The target is a YopX domain-containing protein from Capnocytophaga, or possibly one domain of it.

Target sequence: MSIINKIWKTEEKKLPCTNCIVFGNDNVIILDFVTYYESNTKKSSAEISPLCDTTISSILKYNPCENWVWVDIWNELIADGKQKFVCGEGSYGNEGFVACEDLEGNLIWGMFFDQTNPIAELKIIDNILIGITEHRESQIEINLKDITDIKFIIYDRD

Its site combines strand residues (I29, I30, D32, E47 and S49 through T54), a helical patch (S58, I59, K61 and Y62) and loops (C17, T18 and N63 through E66). The starting design is a 66-residue minibinder.

Starting sequence: GEIIRLSASELASILKELGLVPYPKRFLKSLGKDDDDDDDDEIVPISSSSLSLVIFRMIKSYLERR

Backbone model:
Amino acid sequence: MSIINKIWKTEEKKLPCTNCIVFGNDNVIILDFVTYYESNTKKSSAEISPLCDTTISSILKYNPCENWVWVDIWNELIADGKQKFVCGEGSYGNEGFVACEDLEGNLIWGMFFDQTNPIAELKIIDNILIGITEHRESQIEINLKDITDIKFIIYDRD
Amino acid sequence: GEIIRLSASELASILKELGLVPYPKRFLKSLGKDDDDDDDDEIVPISSSSLSLVIFRMIKSYLERR
Repeated sequence: MSIINKIWKTEEKKLPCTNCIVFGNDNVIILDFVTYYESNTKKSSAEISPLCDTTISSILKYNPCENWVWVDIWNELIADGKQKFVCGEGSYGNEGFVACEDLEGNLIWGMFFDQTNPIAELKIIDNILIGITEHRESQIEINLKDITDIKFIIYDRD
Repeated sequence: GEIIRLSASELASILKELGLVPYPKRFLKSLGKDDDDDDDDEIVPISSSSLSLVIFRMIKSYLERR
């Protein structure tokens, strides 16, 4: 059993404490997460992109600081009888996560975001998994045909 | 914040030692480099604000133990 699944299959679910995608085989993609504010249009935008591949073992061996963030599940969505998606919060109020489990509760992949706010609701539209944030101020969009294709959409203010 | 200065070739070697496989264009862009920069001897400034904090801490810790 992988390191991540030994942790994930406990009551205290954790993800790597960095913007990332972690896979059930301990592979990790560290993500770059950048937000912008355009004063002329008063719009915020974000860019999320793969930065670096690594593994849980490399992080544990070489990162001298805290490696894990506790996550709490707020909601779930069962899709096509094969997969279960869960979402919720990290340890701090501005953090969010989304994860995909098989029907046995094994982690297929998990995503931690250090600046989305908690993700409270999930839906699927045309192979896009959409996570709506706690106060319905933004959404994370994950292309289920290529989960490295991630968008964070910040809604226009009133 | 703290800035670490490495040549591009030294950075590549350290990333390999740490088990970090960068996406080349995106990784260089996060460090403020253009993808048409081909100077392997150029010094690359690295800080926690220009790179993932986990990656920065891994590099810093490696250099301190070396």

All structures and effects described here come from computation, not experiment. Each design makes replacements in the reference, meaning the best binder so far, and is compared with it.

What is the verdict on L to K at position 20 with I to W at position 55? The binder's L20 rests on target C52 and T54, and its I55 on target I30, L51 and C52. Very unfavourable: predicted binding drops sharply. No reliable bound arrangement emerges. A charge and a bulky ring may both be hard to fit around target C52.

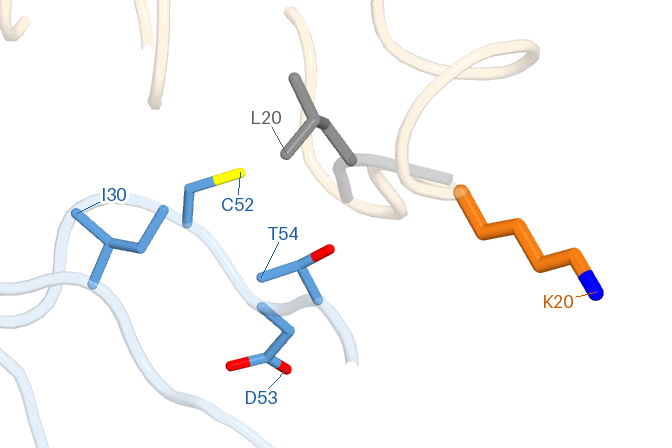
L to K at position 20, overlaid on the earlier pose near target C52 and T54, with the old side chain gray, the new one orange and target residues blue. Only one of the repeated predictions is pictured each time, with dashes for its possible hydrogen bonds; the description keeps to bonds found in a majority of the models.

Could S to Y at position 52 with I to M at position 55 boost binding? The serine hydrogen-bonds to target T18, and the isoleucine covers target I30, L51 and C52. No, predicted binding falls steeply. Methionine keeps the same neighbours, while tyrosine loses the hydrogen bond and only grazes the surface. The lost bond or the more flexible methionine could be responsible.

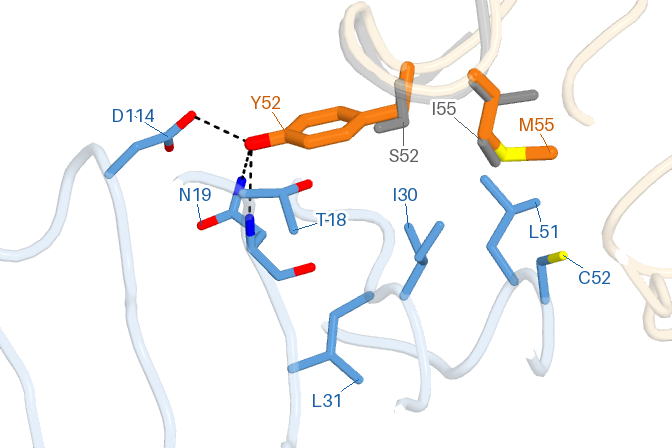
S to Y at position 52 and I to M at position 55, with target T18, I30, L51 and C52.

Are E to M at position 17 and R to V at position 57 likely to make the binder stickier? The glutamate's backbone hydrogen-bonds to target Y62, and the arginine lies against target P64 and C65. No, binding is expected to be about unchanged. These contacts all survive, suggesting that neither depends on a charged side chain.

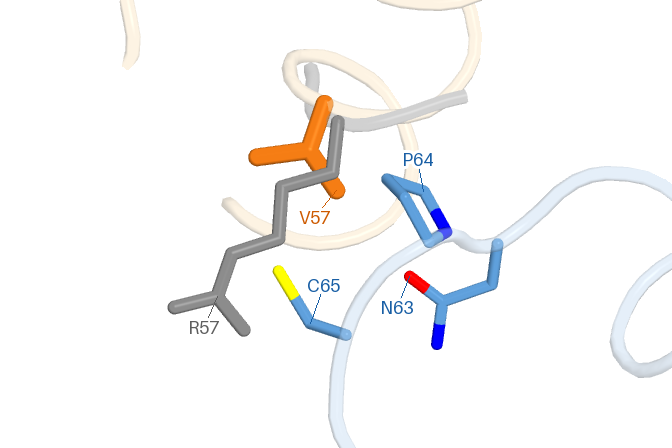
R to V at position 57, beside target N63, P64 and C65.

Does Y to I at position 23 with R to Q at position 57 help or hurt? The tyrosine spans target P50 through D53, hydrogen-bonding to D53 and pairing backbones with L51; the arginine meets target P64 and C65. Neither, by prediction. Isoleucine gives up target D53 but keeps the rest, and glutamine keeps the arginine's neighbours. The tyrosine hydroxyl appears dispensable.

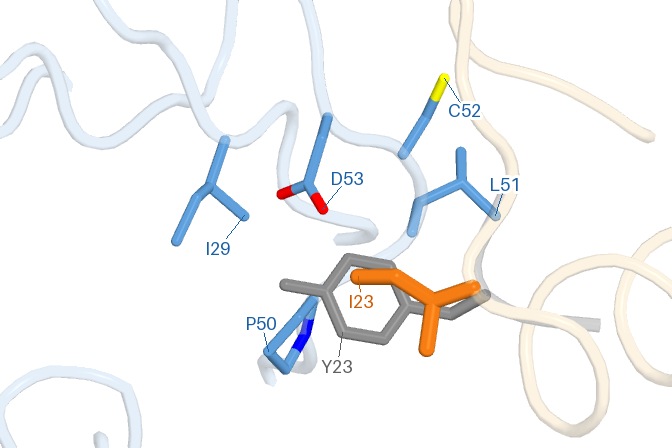
Y to I at position 23, with target I29 and P50 through D53.

How would you judge R to K at position 26 with F to E at position 27? The arginine forms salt bridges with target D32 and E47 and hydrogen-bonds to S49, while the phenylalanine leans on target L51. Unfavourable: modelled binding goes down. Lysine finds no lasting partner, and glutamate only brushes target S49 and P50. The likely cost is surrendering contacts, including nonpolar cover for target L51, with little in return.

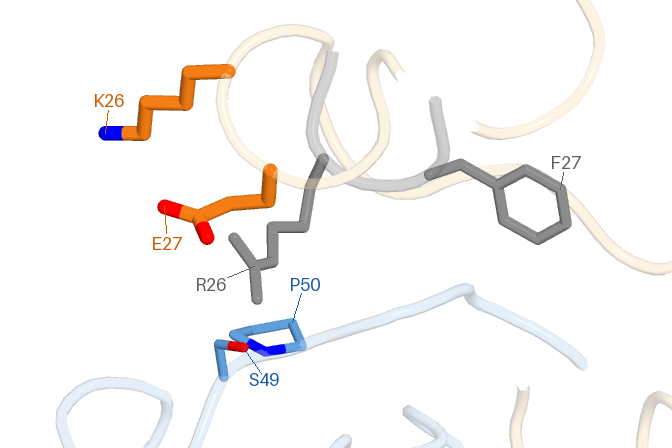
R to K at position 26 and F to E at position 27, with the old binder overlaid on the new pose near target S49 and P50.

Could G to T at position 19 with V to P at position 54 strengthen binding? The glycine's backbone hydrogen-bonds to target T54, and the valine touches target T18. No, it is expected to weaken binding greatly. Both contacts persist, so they do not explain the drop. Threonine may strain a loop shape that suits glycine, or proline may disturb the binder's third helix.

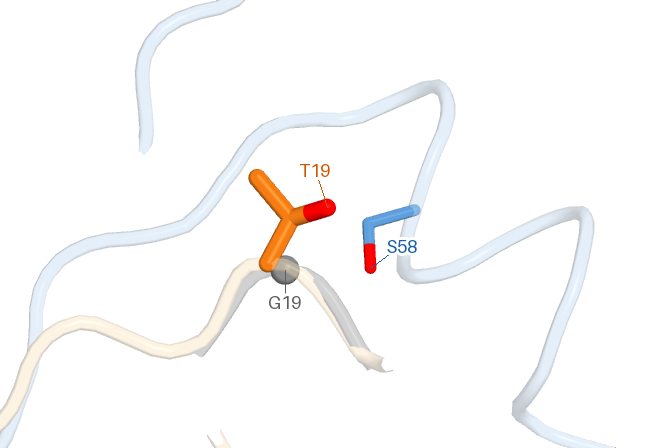
G to T at position 19, near target S58.

Is a stickier binder likely from L to V at position 18 with R to T at position 26? The leucine sits against target Y62, and the arginine engages target D32, E47 and S49. Yes, it is predicted to be stickier, and this design becomes the reference. Valine keeps target Y62 and adds a backbone hydrogen bond to S58. Threonine nestles against target P50 and L51 and hydrogen-bonds to the P50 backbone, while binder K29 takes up a salt bridge with target E47. Some contacts with target Y62 and P64 disappear elsewhere. The shorter side chains may seat the binder more snugly, though their shares cannot be separated.

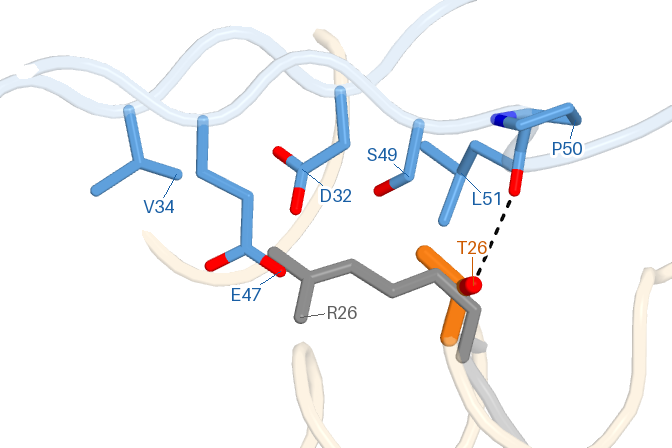
R to T at position 26, with target D32, E47, S49, P50 and L51.

Would K to R at position 29 with R to E at position 65 hurt or help? The lysine pairs with target E47, and the arginine hydrogen-bonds to the backbone of target K61. Neither: computed binding is about level. The new arginine reaches target D32 and S49 as well as E47, while glutamate loses the hydrogen bond and skims target Y62. Gain and loss may cancel, or both may matter little.

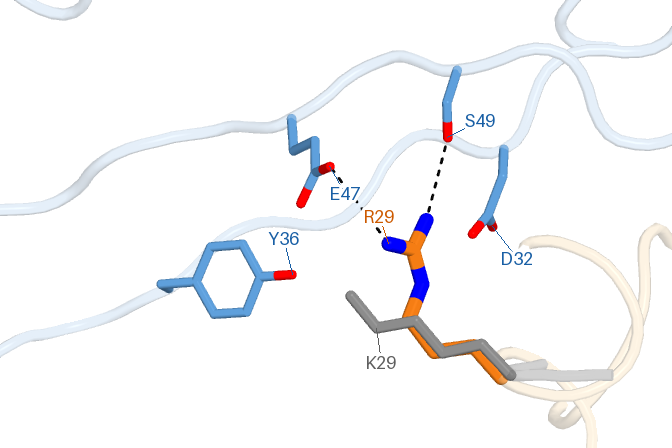
K to R at position 29, with target D32, Y36, E47 and S49.

What verdict fits V to K at position 18 with M to F at position 58? The valine contacts target S58 and Y62, and the methionine lies across target S58, I59, Y62 and N63. Strongly unfavourable: predicted binding goes far down. The complex has no dependable pose. This helical patch may reject a charge, a rigid ring in place of pliable methionine, or both.

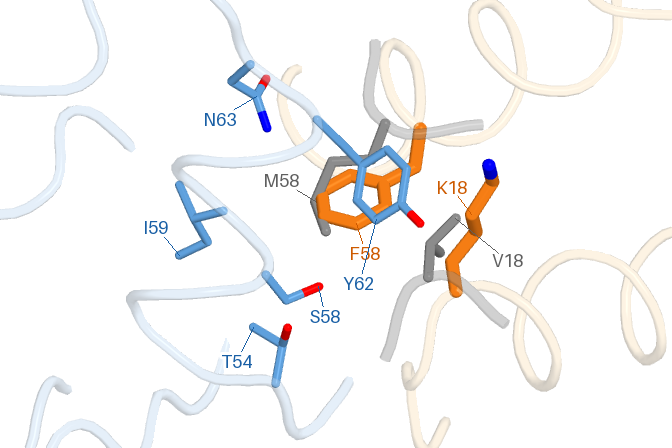
V to K at position 18 and M to F at position 58, with target S58, I59, Y62 and N63.

Might D to P at position 40 with S to T at position 61 boost binding? The aspartate has no lasting target contact, while the serine touches target Y62 and hydrogen-bonds to its backbone. Yes, predicted binding rises, making this the new reference. Threonine keeps the serine's contacts, and proline stays off the target, so the contacts leave the gain unexplained. The added methyl group may improve the fit, or proline may stiffen the binder's acidic loop.

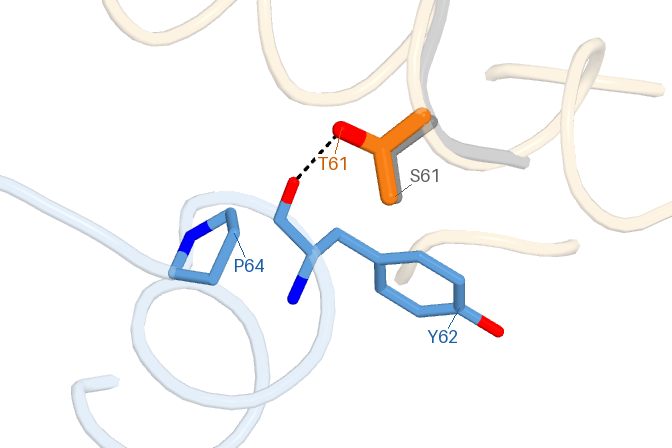
S to T at position 61, beside target Y62 and P64.

Are L to I at position 6 and V to T at position 21 likely to add stickiness? The leucine makes no steady target contact, and the valine pairs backbones with target D53. No, little change is predicted. Isoleucine also stays off the target, and threonine preserves the pairing, probably because it shares valine's branched shape.

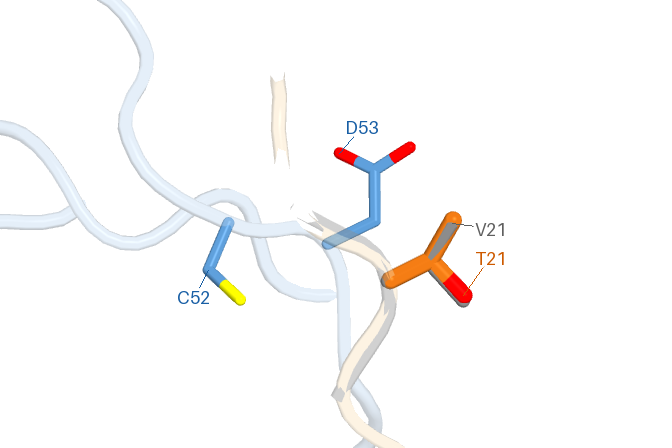
V to T at position 21, with target C52 and D53.

Does V to T at position 21 help or hurt when joined by K to R at position 33? The valine holds target D53 through its backbone, and the lysine has no regular target partner. Neither, in the model. The backbone bond remains and arginine gains no partner, again suggesting that the main chain does the work at position 21.

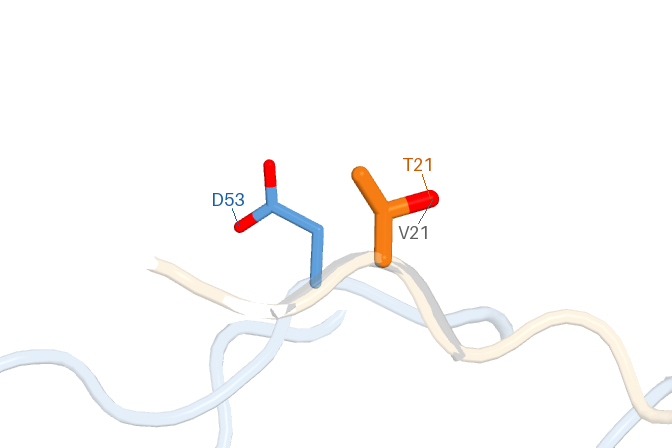
V to T at position 21, beside target D53.

How would you rate L to K at position 20 with Y to L at position 62? The leucine covers target C52 and T54, and the binder's Y62 rests against the target's own Y62. Very unfavourable: expected binding plunges. No convincing pose is found. Lysine at position 20 is a recurring suspect, but losing the aromatic contact could also contribute.

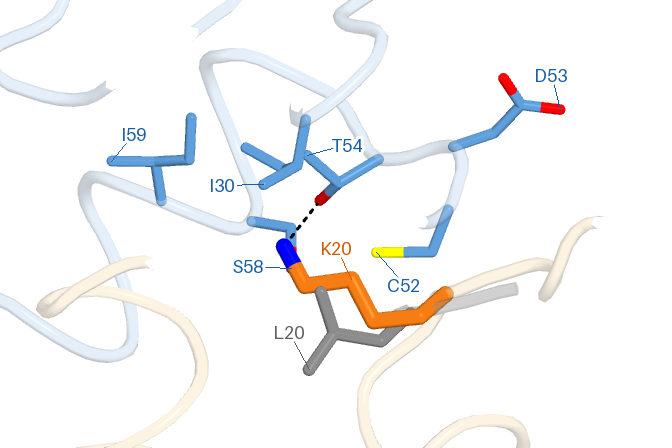
L to K at position 20, with target I30, C52, T54 and I59.

Could Y to R at position 23 with S to A at position 30 raise affinity? The tyrosine contacts target I29 and P50 through D53, while the serine just grazes target L51. No, predicted affinity stays about level. Arginine loses target I29 and C52 but forms a salt bridge with D53, and alanine remains marginal. Like isoleucine earlier, arginine keeps the contacts with target P50 and L51, including the backbone pairing, which may be what counts.

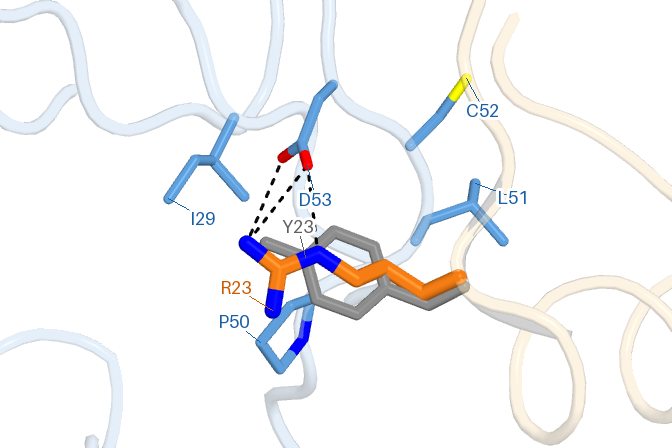
Y to R at position 23, with target I29 and P50 through D53.

Is the binder likely to be stickier with E to A at position 42 and I to V at position 55? The glutamate has no stable target contact, and the isoleucine meets target I30, L51 and C52. No, binding is predicted to stay much the same. Alanine remains off the target, and valine keeps only target I30. Given the designs with tryptophan and methionine, this spot may tolerate a smaller branched side chain better than a longer or bulkier one.

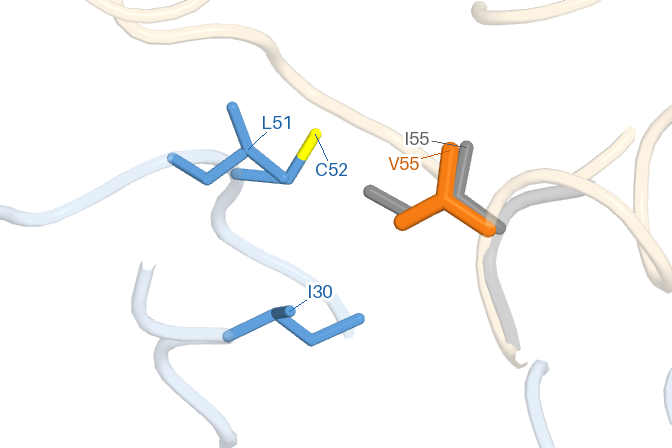
I to V at position 55, with target I30, L51 and C52.

Will L to I at position 20 with V to P at position 21 hurt or help? The leucine lies on target C52 and T54, and the valine pairs backbones with target D53. It hurts, according to the prediction. Those contacts remain and proline also presses against target D53, so the cause is not evident. Isoleucine's earlier branch point or proline's constrained backbone may suit this loop less well.

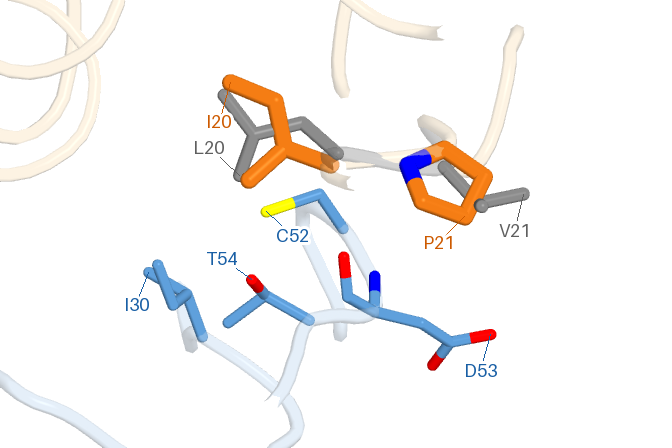
L to I at position 20 and V to P at position 21, with target C52, D53 and T54.

What is your verdict on L to K at position 20 with V to H at position 21? Again, the leucine touches target C52 and T54, and the valine bonds to the backbone of target D53. Highly unfavourable: computed binding falls a long way. Lysine leaves its predecessor's partners for target N27, T55 and the D53 backbone, while histidine keeps the pairing and leans on target D53. Binder G19 loses its bond to target T54. The loop seems to shift, plausibly to keep the charge out of a nonpolar spot.

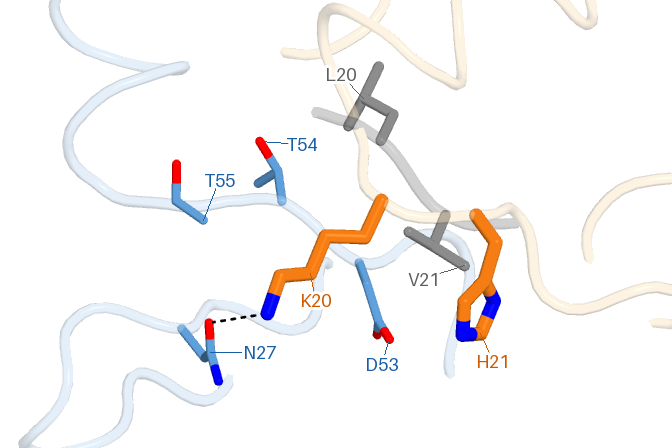
L to K at position 20 and V to H at position 21, with the old binder overlaid on the new pose near target N27, D53, T54 and T55.

Could L to I at position 20 with P to Q at position 22 improve binding? The leucine contacts target C52 and T54, while the proline lightly brushes target L51 and C52. No, it is predicted to reduce binding. Isoleucine retains only target C52, which glutamine merely skims, and binder T26 no longer rests against target P50. Both designs with isoleucine here fall short, hinting that leucine's shape matters, although losing proline may also loosen the loop.

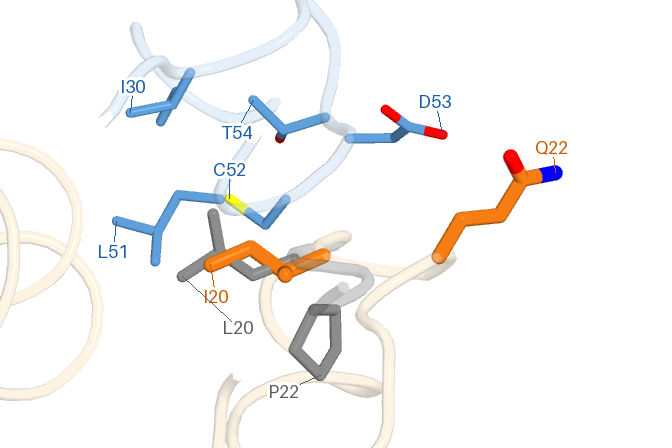
L to I at position 20 and P to Q at position 22, with target I30 and L51 through T54.

The best design overall carries L to V at position 18, R to T at position 26, D to P at position 40 and S to T at position 61. It is predicted to bind far better than the starting design, with a confidently modelled interface.

Final sequence: GEIIRLSASELASILKEVGLVPYPKTFLKSLGKDDDDDDPDEIVPISSSSLSLVIFRMIKTYLERR

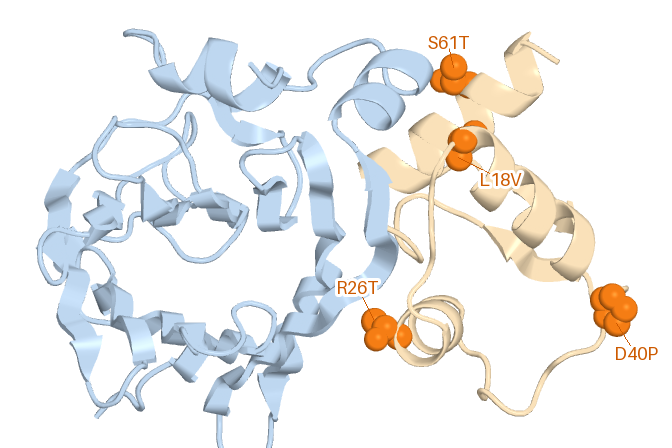
The whole final complex, with the target pale blue, the binder pale orange and side chains that differ from the start as orange spheres.

What, then, does this target want? The predictions favor a binder loop whose backbone bonds to target T54, D53 and L51 from positions 19, 21 and 23, with glycine kept at 19 and leucine at 20. Position 21 accepts valine or threonine, and 23 accepts tyrosine, isoleucine or arginine. Around target I30 and P50 through C52, they favor threonine at binder position 26, phenylalanine at 27 and isoleucine or valine at 55. Around target Y62, they favor binder V18, M58, T61 and Y62, while binder S52 and V54 hold target T18. Binder position 57 appears permissive, and extra salt bridges bring no clear predicted gain.

The clearest thing to avoid is lysine at position 20, followed by isoleucine there. Because replacements come in pairs, the other warnings are less certain: charge at 18 or 27, larger side chains at 19, 52, 55 or 58, proline at 21 or 54, and removal of the binder's P22 or Y62.